Q: The target is a GyrI-like small molecule binding domain-containing protein from unclassified Euryarchaeota.

Target sequence: MVVVIWKADFDGDEKQLARVNELFEESAKAVGAKVDGPYYPQDASLMYLMWTKAYEDMNRSGRIFLQKATKEKLPITPLRYEIAVTPKEFWGK

Starting binder: MVEILAKLIKEYSVYDLETVINASKFLYQRVKNGASTPDDVAEAIESELFNPELAPIIEEILEEIKKMSKEELIKFLLELIKLLEEN

Computed backbone of the complex, before any changes:
Amino acid sequence: MVVVIWKADFDGDEKQLARVNELFEESAKAVGAKVDGPYYPQDASLMYLMWTKAYEDMNRSGRIFLQKATKEKLPITPLRYEIAVTPKEFWGK
Amino acid sequence: MVEILAKLIKEYSVYDLETVINASKFLYQRVKNGASTPDDVAEAIESELFNPELAPIIEEILEEIKKMSKEELIKFLLELIKLLEEN
Repeated sequence: MVVVIWKADFDGDEKQLARVNELFEESAKAVGAKVDGPYYPQDASLMYLMWTKAYEDMNRSGRIFLQKATKEKLPITPLRYEIAVTPKEFWGK
Repeated sequence: MVEILAKLIKEYSVYDLETVINASKFLYQRVKNGASTPDDVAEAIESELFNPELAPIIEEILEEIKKMSKEELIKFLLELIKLLEEN
């Protein structure tokens, strides 16, 4: 199990924000992950929590989101992500 | 190849440099533990450097990573982290 904290800057309107939220849900769904958000942290415009089964699912979901958001020219700029994993994912199977 | 990758990350990554350094250190630990395969590392590097205009160069680097042994991956990641931490 992997938990990811995604943070980004966003400089758009409510309609564009609603679309960003849809894309996060779609990219999580594409890899069988769960996503929770948005949250409004002190150090970025947006934050999302994501849970994936495997480490590679996190990477795939992030790329799917970025590809779609870039294609649609949404005013979101990813800034950082933080990863924590269960002992199984850290030490290997 | 690692020098080219480090320059591309510093110049074109969508993420801040500290994020990429921390992700690379985490990936290094997973490789040491046998938790990440060469394919997993290639996917992680692609995610650290998202830029559609660089796709051909990135793809070439990713294919070389996928061919690496565990020992080669460890050396590669240590050198990458060193280069990313340099000014």

All outcomes here are predicted from computer models of the bound pair, not measured.

What do the binder replacements A35T and D40S do? A35 only grazes target residues E89 to G92, and D40 sits near the target's E56.

A: Predicted binding is stronger, and this variant becomes the incumbent, the design to beat. T35 rests against the target's E89, F90 and W91 and hydrogen-bonds to the F90 backbone, while S40 hydrogen-bonds to E56. Filling a gap and removing repulsion between two acids could both contribute.

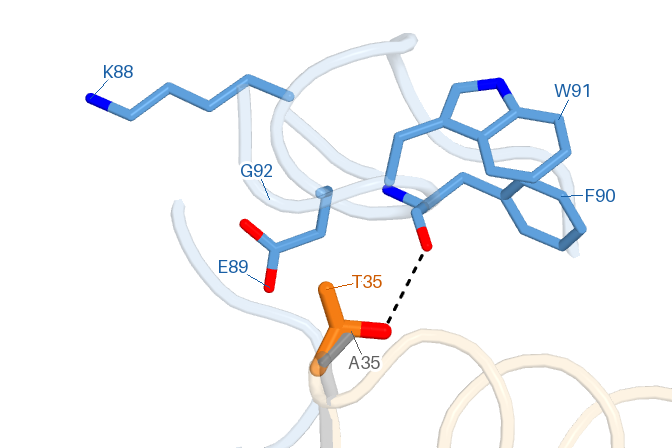
A35T beside target residues K88 to G92, with the old side chain gray, the new one orange and the target's residues blue. Each close-up shows one of several predicted models, with close polar atoms joined by dashes; the text counts only contacts that most of the models share.

Q: What about Y15F with F50H? The binder's Y15 lies against the target's P78, R80 and Y81, and its F50 against R63, L66 and Q67.

A: This variant is predicted to bind worse than the incumbent. F15 shifts toward the target's W6, L66 and L79, H50 loses Q67, and the binder's D16 loses its salt bridge to R80. The missing hydroxyl or the more polar ring at 50 could be responsible.

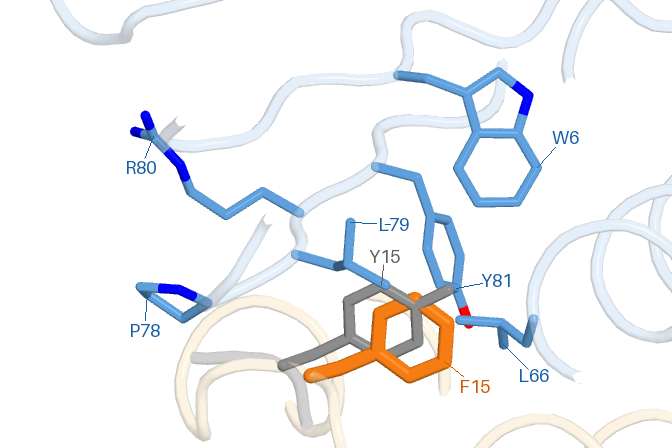
Y15F with target residues W6, L66 and P78 to Y81.

Q: And F26W with P52M? In the binder's second helix, F26 contacts the target's Y55, V85 and F90, while binder P52 just brushes target T70.

A: Predicted affinity falls sharply, and the model finds no reliable way to seat the binder. Tryptophan may be too large for that hydrophobic patch, though losing proline could also alter the fourth helix.

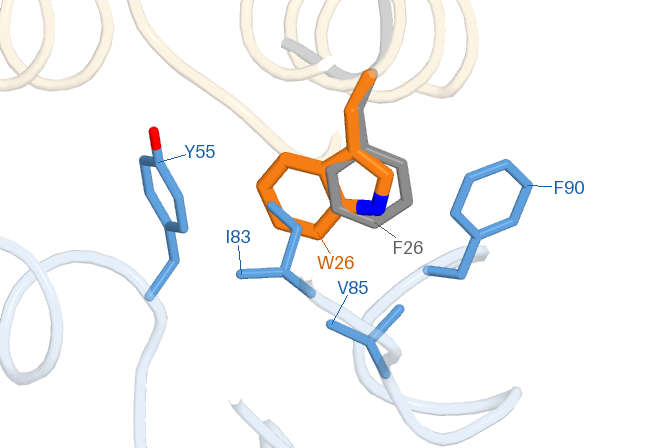
F26W with target residues Y55, I83, V85 and F90.

Q: Suppose the binder takes A44P and F50L. A44, in the third helix, hardly reaches the target's Y55 and N59, and F50 spans R63, L66 and Q67.

A: By the model, it is less likely to bind. P44 meets the target's N59, but L50 keeps only L66, and the binder's V14 and Y15 leave P78. Proline may strain the helix, and its effect can't be separated from leucine's.

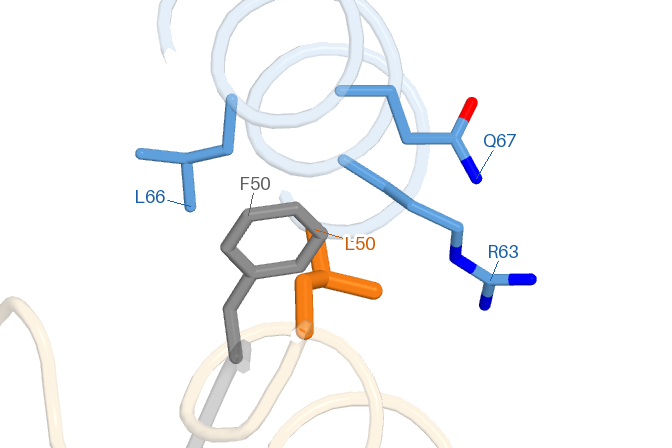
F50L with target residues R63, L66 and Q67, the old binder overlaid on the new pose.

Q: How do V14T and N33S fare? Binder V14 touches target P78, and binder N33 lies on W91 and hydrogen-bonds to the F90 backbone.

A: Predicted binding is weaker. S33 preserves both interactions, whereas T14 trades P78 for a backbone hydrogen bond with the target's L79. Position 14 may prefer a nonpolar side chain, although serine could share the blame.

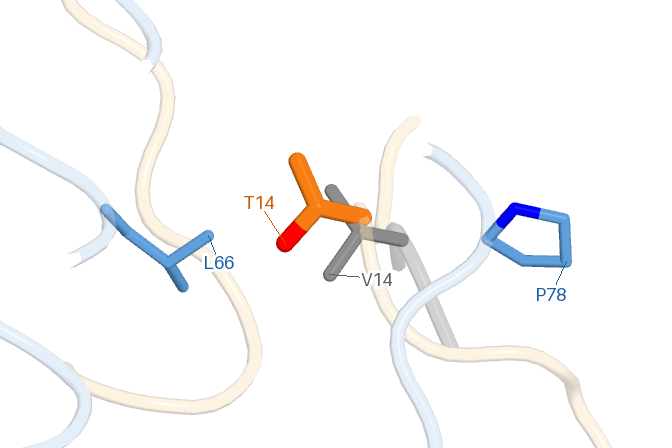
V14T with target residues L66 and P78.

Q: What happens with A23K alone? This small residue in the binder's second helix sits against the target's Y81.

A: The variant is predicted to bind worse. K23 adds hydrogen bonds to the target's N59 and Y81, but the binder's S47 loses its bond to the N59 backbone and F50 leaves R63. A long, charged side chain probably disturbs the neighboring fit more than its new bonds repay.

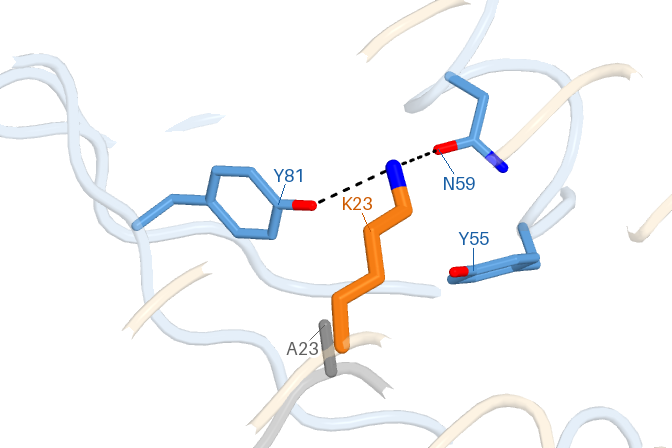
A23K with target residues Y55, N59 and Y81.

Q: Take Q29D with R30N. The binder's Q29 leans on target F90. Its R30 lies against Y55 and holds E89 through a salt bridge and a hydrogen bond to the backbone.

A: Predicted affinity drops steeply, with no dependable pose left to inspect. Both side chains get shorter, and the pair goes from positive to negative, which plausibly suits the acidic E89 poorly.

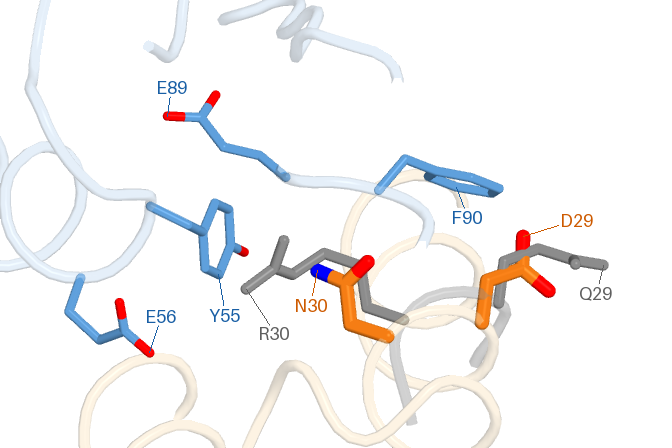
R30N and Q29D with target residues Y55, E56, E89 and F90.

Q: What of D16E with S47D? Binder D16 pairs backbone to backbone with target L79 and forms a salt bridge with R80. Binder S47 nestles against N59, hydrogen-bonding to its backbone.

A: The model makes this variant far less likely to bind and cannot place it with confidence. Aspartate may crowd N59 and cannot donate serine's hydrogen bond, while glutamate's extra length may misplace the charge at 16.

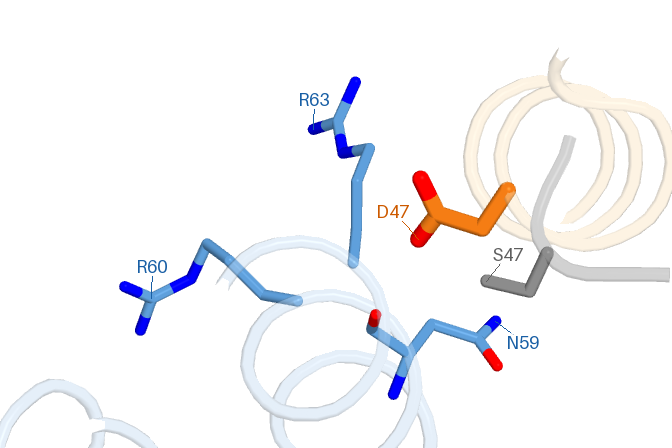
S47D with target residues N59, R60 and R63.

Q: And T35A with F50P? The binder's T35 engages the target's E89, F90 and W91, and F50 covers R63, L66 and Q67.

A: Predicted binding is about the same, and the incumbent stays. A35 makes only glancing contact and P50 keeps just L66, while binder V14 gains target L66 and a backbone bond to L79. Either the losses matter little or the gains offset them.

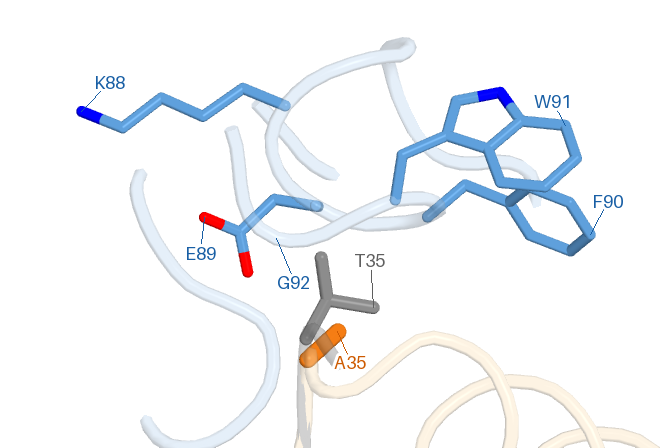
T35A with target residues K88 to G92.

Q: What if F50P comes with V14F? The binder's V14 touches the target's P78, and F50 still has R63, L66 and Q67.

A: Predicted affinity rises, making this the new incumbent. F14 lies on the target's L66 and T70 and bonds to L79 through its backbone, and P50 touches L66. Binder Y15 moves toward W6, L66 and L79, and D16 loses its salt bridge. The new ring may cover hydrophobic surface that the smaller proline leaves free, but neither replacement is tested alone.

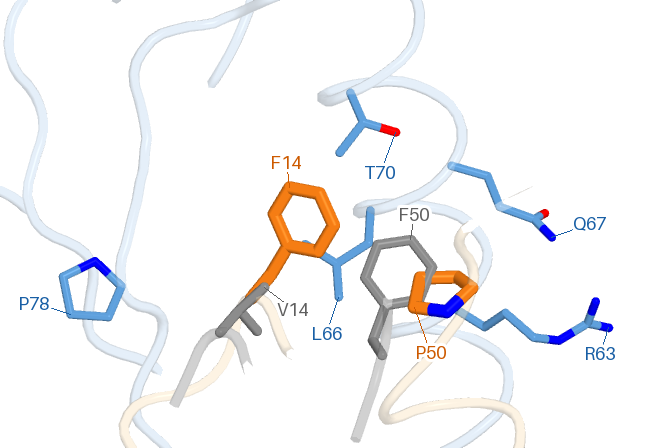
V14F and F50P with target residues R63, L66, Q67, T70 and P78.

Q: How about A44D by itself? The binder's A44 makes only faint contact with the target's N59.

A: Predicted binding is much weaker. D44 presses against the target's Y55 and N59 and hydrogen-bonds to N59, but binder L27 loses Y55 and binder E43 loses E56. There is probably too little room here, and partly burying a charge is costly.

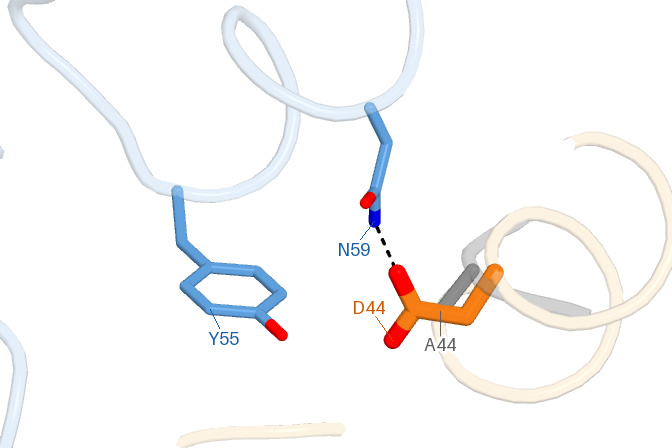
A44D with target residues Y55 and N59.

Q: What does N22D do? N22, in the binder's second helix, has no consistent contact with the target.

A: The variant is predicted to bind better and takes over as incumbent. D22 has no lasting contact either, so the contacts don't explain the gain. Longer-range electrostatics is one possibility.

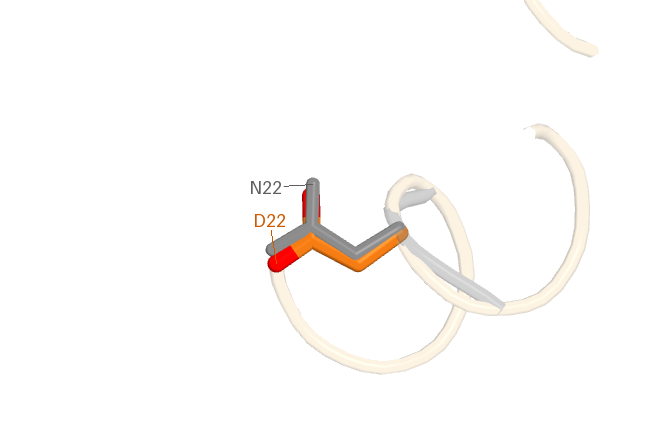
N22D, with no target residue near enough to be drawn.

Q: And A42V? A42, in the binder's third helix, likewise makes no regular contact with the target.

A: By the model, binding becomes more likely, so this replacement is kept too. V42 stays clear of the target, but the backbone of binder P50 gains a hydrogen bond to target Q67. Valine might adjust the binder's own packing and so reposition that loop.

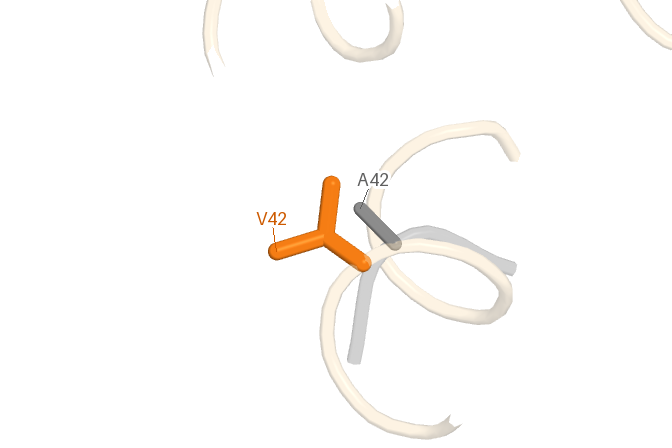
A42V, with no target residue close enough to show.

Q: Consider R30F with N33Y. Binder R30 has its contact with target Y55 and its salt bridge and hydrogen bond to E89. Binder N33 touches W91 and bonds to the F90 backbone.

A: Predicted affinity falls a long way. F30 meets the target's Y55, E89 and F90, and Y33 meets F90 and W91, but the old residues' polar bonds are gone. Binder Q29 and T35 also lose packing against F90. Despite its aromatic residues, this part of the target seems to need polar partners.

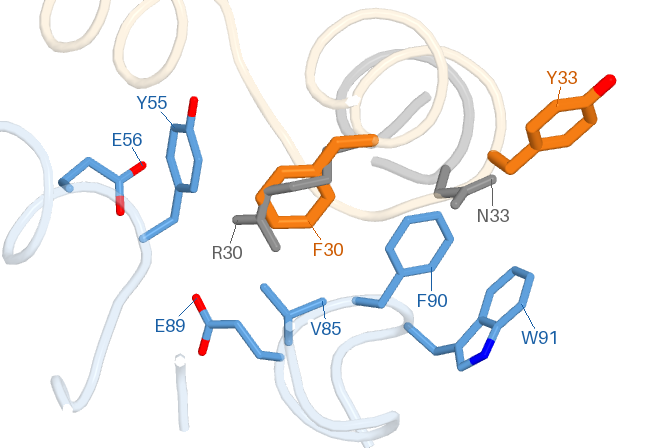
R30F and N33Y with target residues Y55, E56, V85, E89, F90 and W91.

Q: What about D16N with S47A? In the incumbent, D16 rests on the target's R80 and bonds to the L79 backbone, and S47 sits against N59.

A: This variant is predicted to bind worse. Those contacts all survive, and N16 adds the target's P78, so contacts don't account for the decline. A negative charge near R80 may help even without a salt bridge, or the serine hydroxyl may matter.

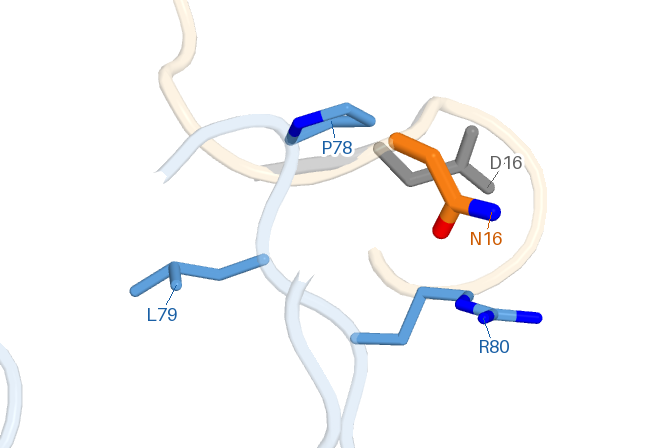
D16N with target residues P78, L79 and R80.

Q: And S47W alone, where the binder's serine touches only the target's N59?

A: Predicted binding is far weaker. W47 reaches the target's W6, M58, N59, G62 and Y81, but binder F14 is displaced from L66, T70 and T77 toward P78. The bulky ring appears to win its contacts at the expense of the loop carrying F14.

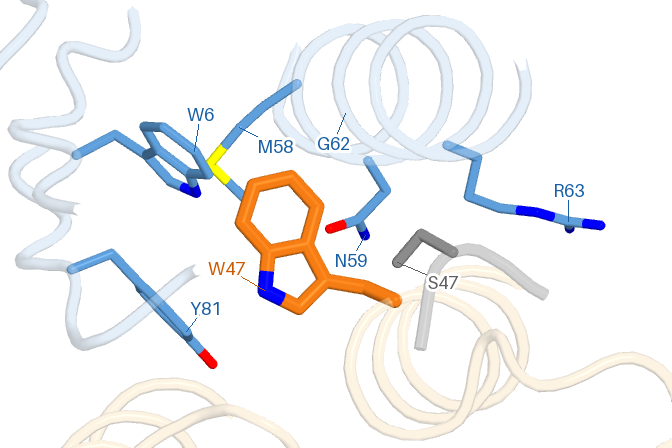
S47W with target residues W6, M58, N59, G62, R63 and Y81.

Q: Which design comes out best overall?

A: The one carrying V14F, N22D, A35T, D40S, A42V and F50P. It is predicted to bind far better than the starting design, and its interface is modeled with confidence.

Final binder: MVEILAKLIKEYSFYDLETVIDASKFLYQRVKNGTSTPDSVVEAIESELPNPELAPIIEEILEEIKKMSKEELIKFLLELIKLLEEN

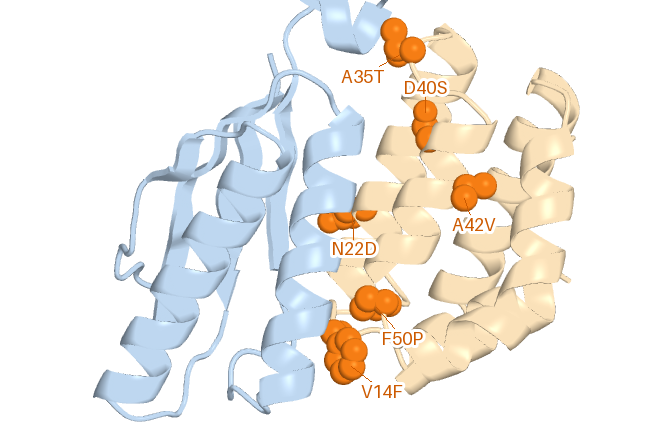
The whole final complex, with the target pale blue, the binder pale orange and side chains that differ from the start as orange spheres.

Q: What does this target want from a binder?

A: The predictions favor aromatic side chains on its hydrophobic patches: binder F14 on target L66, T70 and T77, Y15 on W6, L66, L79 and Y81, and F26 on Y55, I83, V85 and F90. A compact P50 can share L66 with them. The binder's backbone at 14 and 16 pairs with target L79, with an aspartate at 16 beside R80.

Around the target's E89 to W91, they favor polar side chains: arginine at binder position 30 for the salt bridge, and N33 and T35 for hydrogen bonds to the target backbone. A neutral S40 suits the target's E56. Many of these preferences rest on paired replacements, so individual contributions are uncertain. Binder D22 and V42 each improve predicted binding without steady target contact.

Binder positions 23, 44 and 47, facing the target's Y81 and N59, do best when small and uncharged. The predictions argue against bulk or charge there, and more tentatively against enlarging F26 or giving up the polar bonds at 30 and 33. Extra contacts tend not to pay when they displace neighbors that already fit.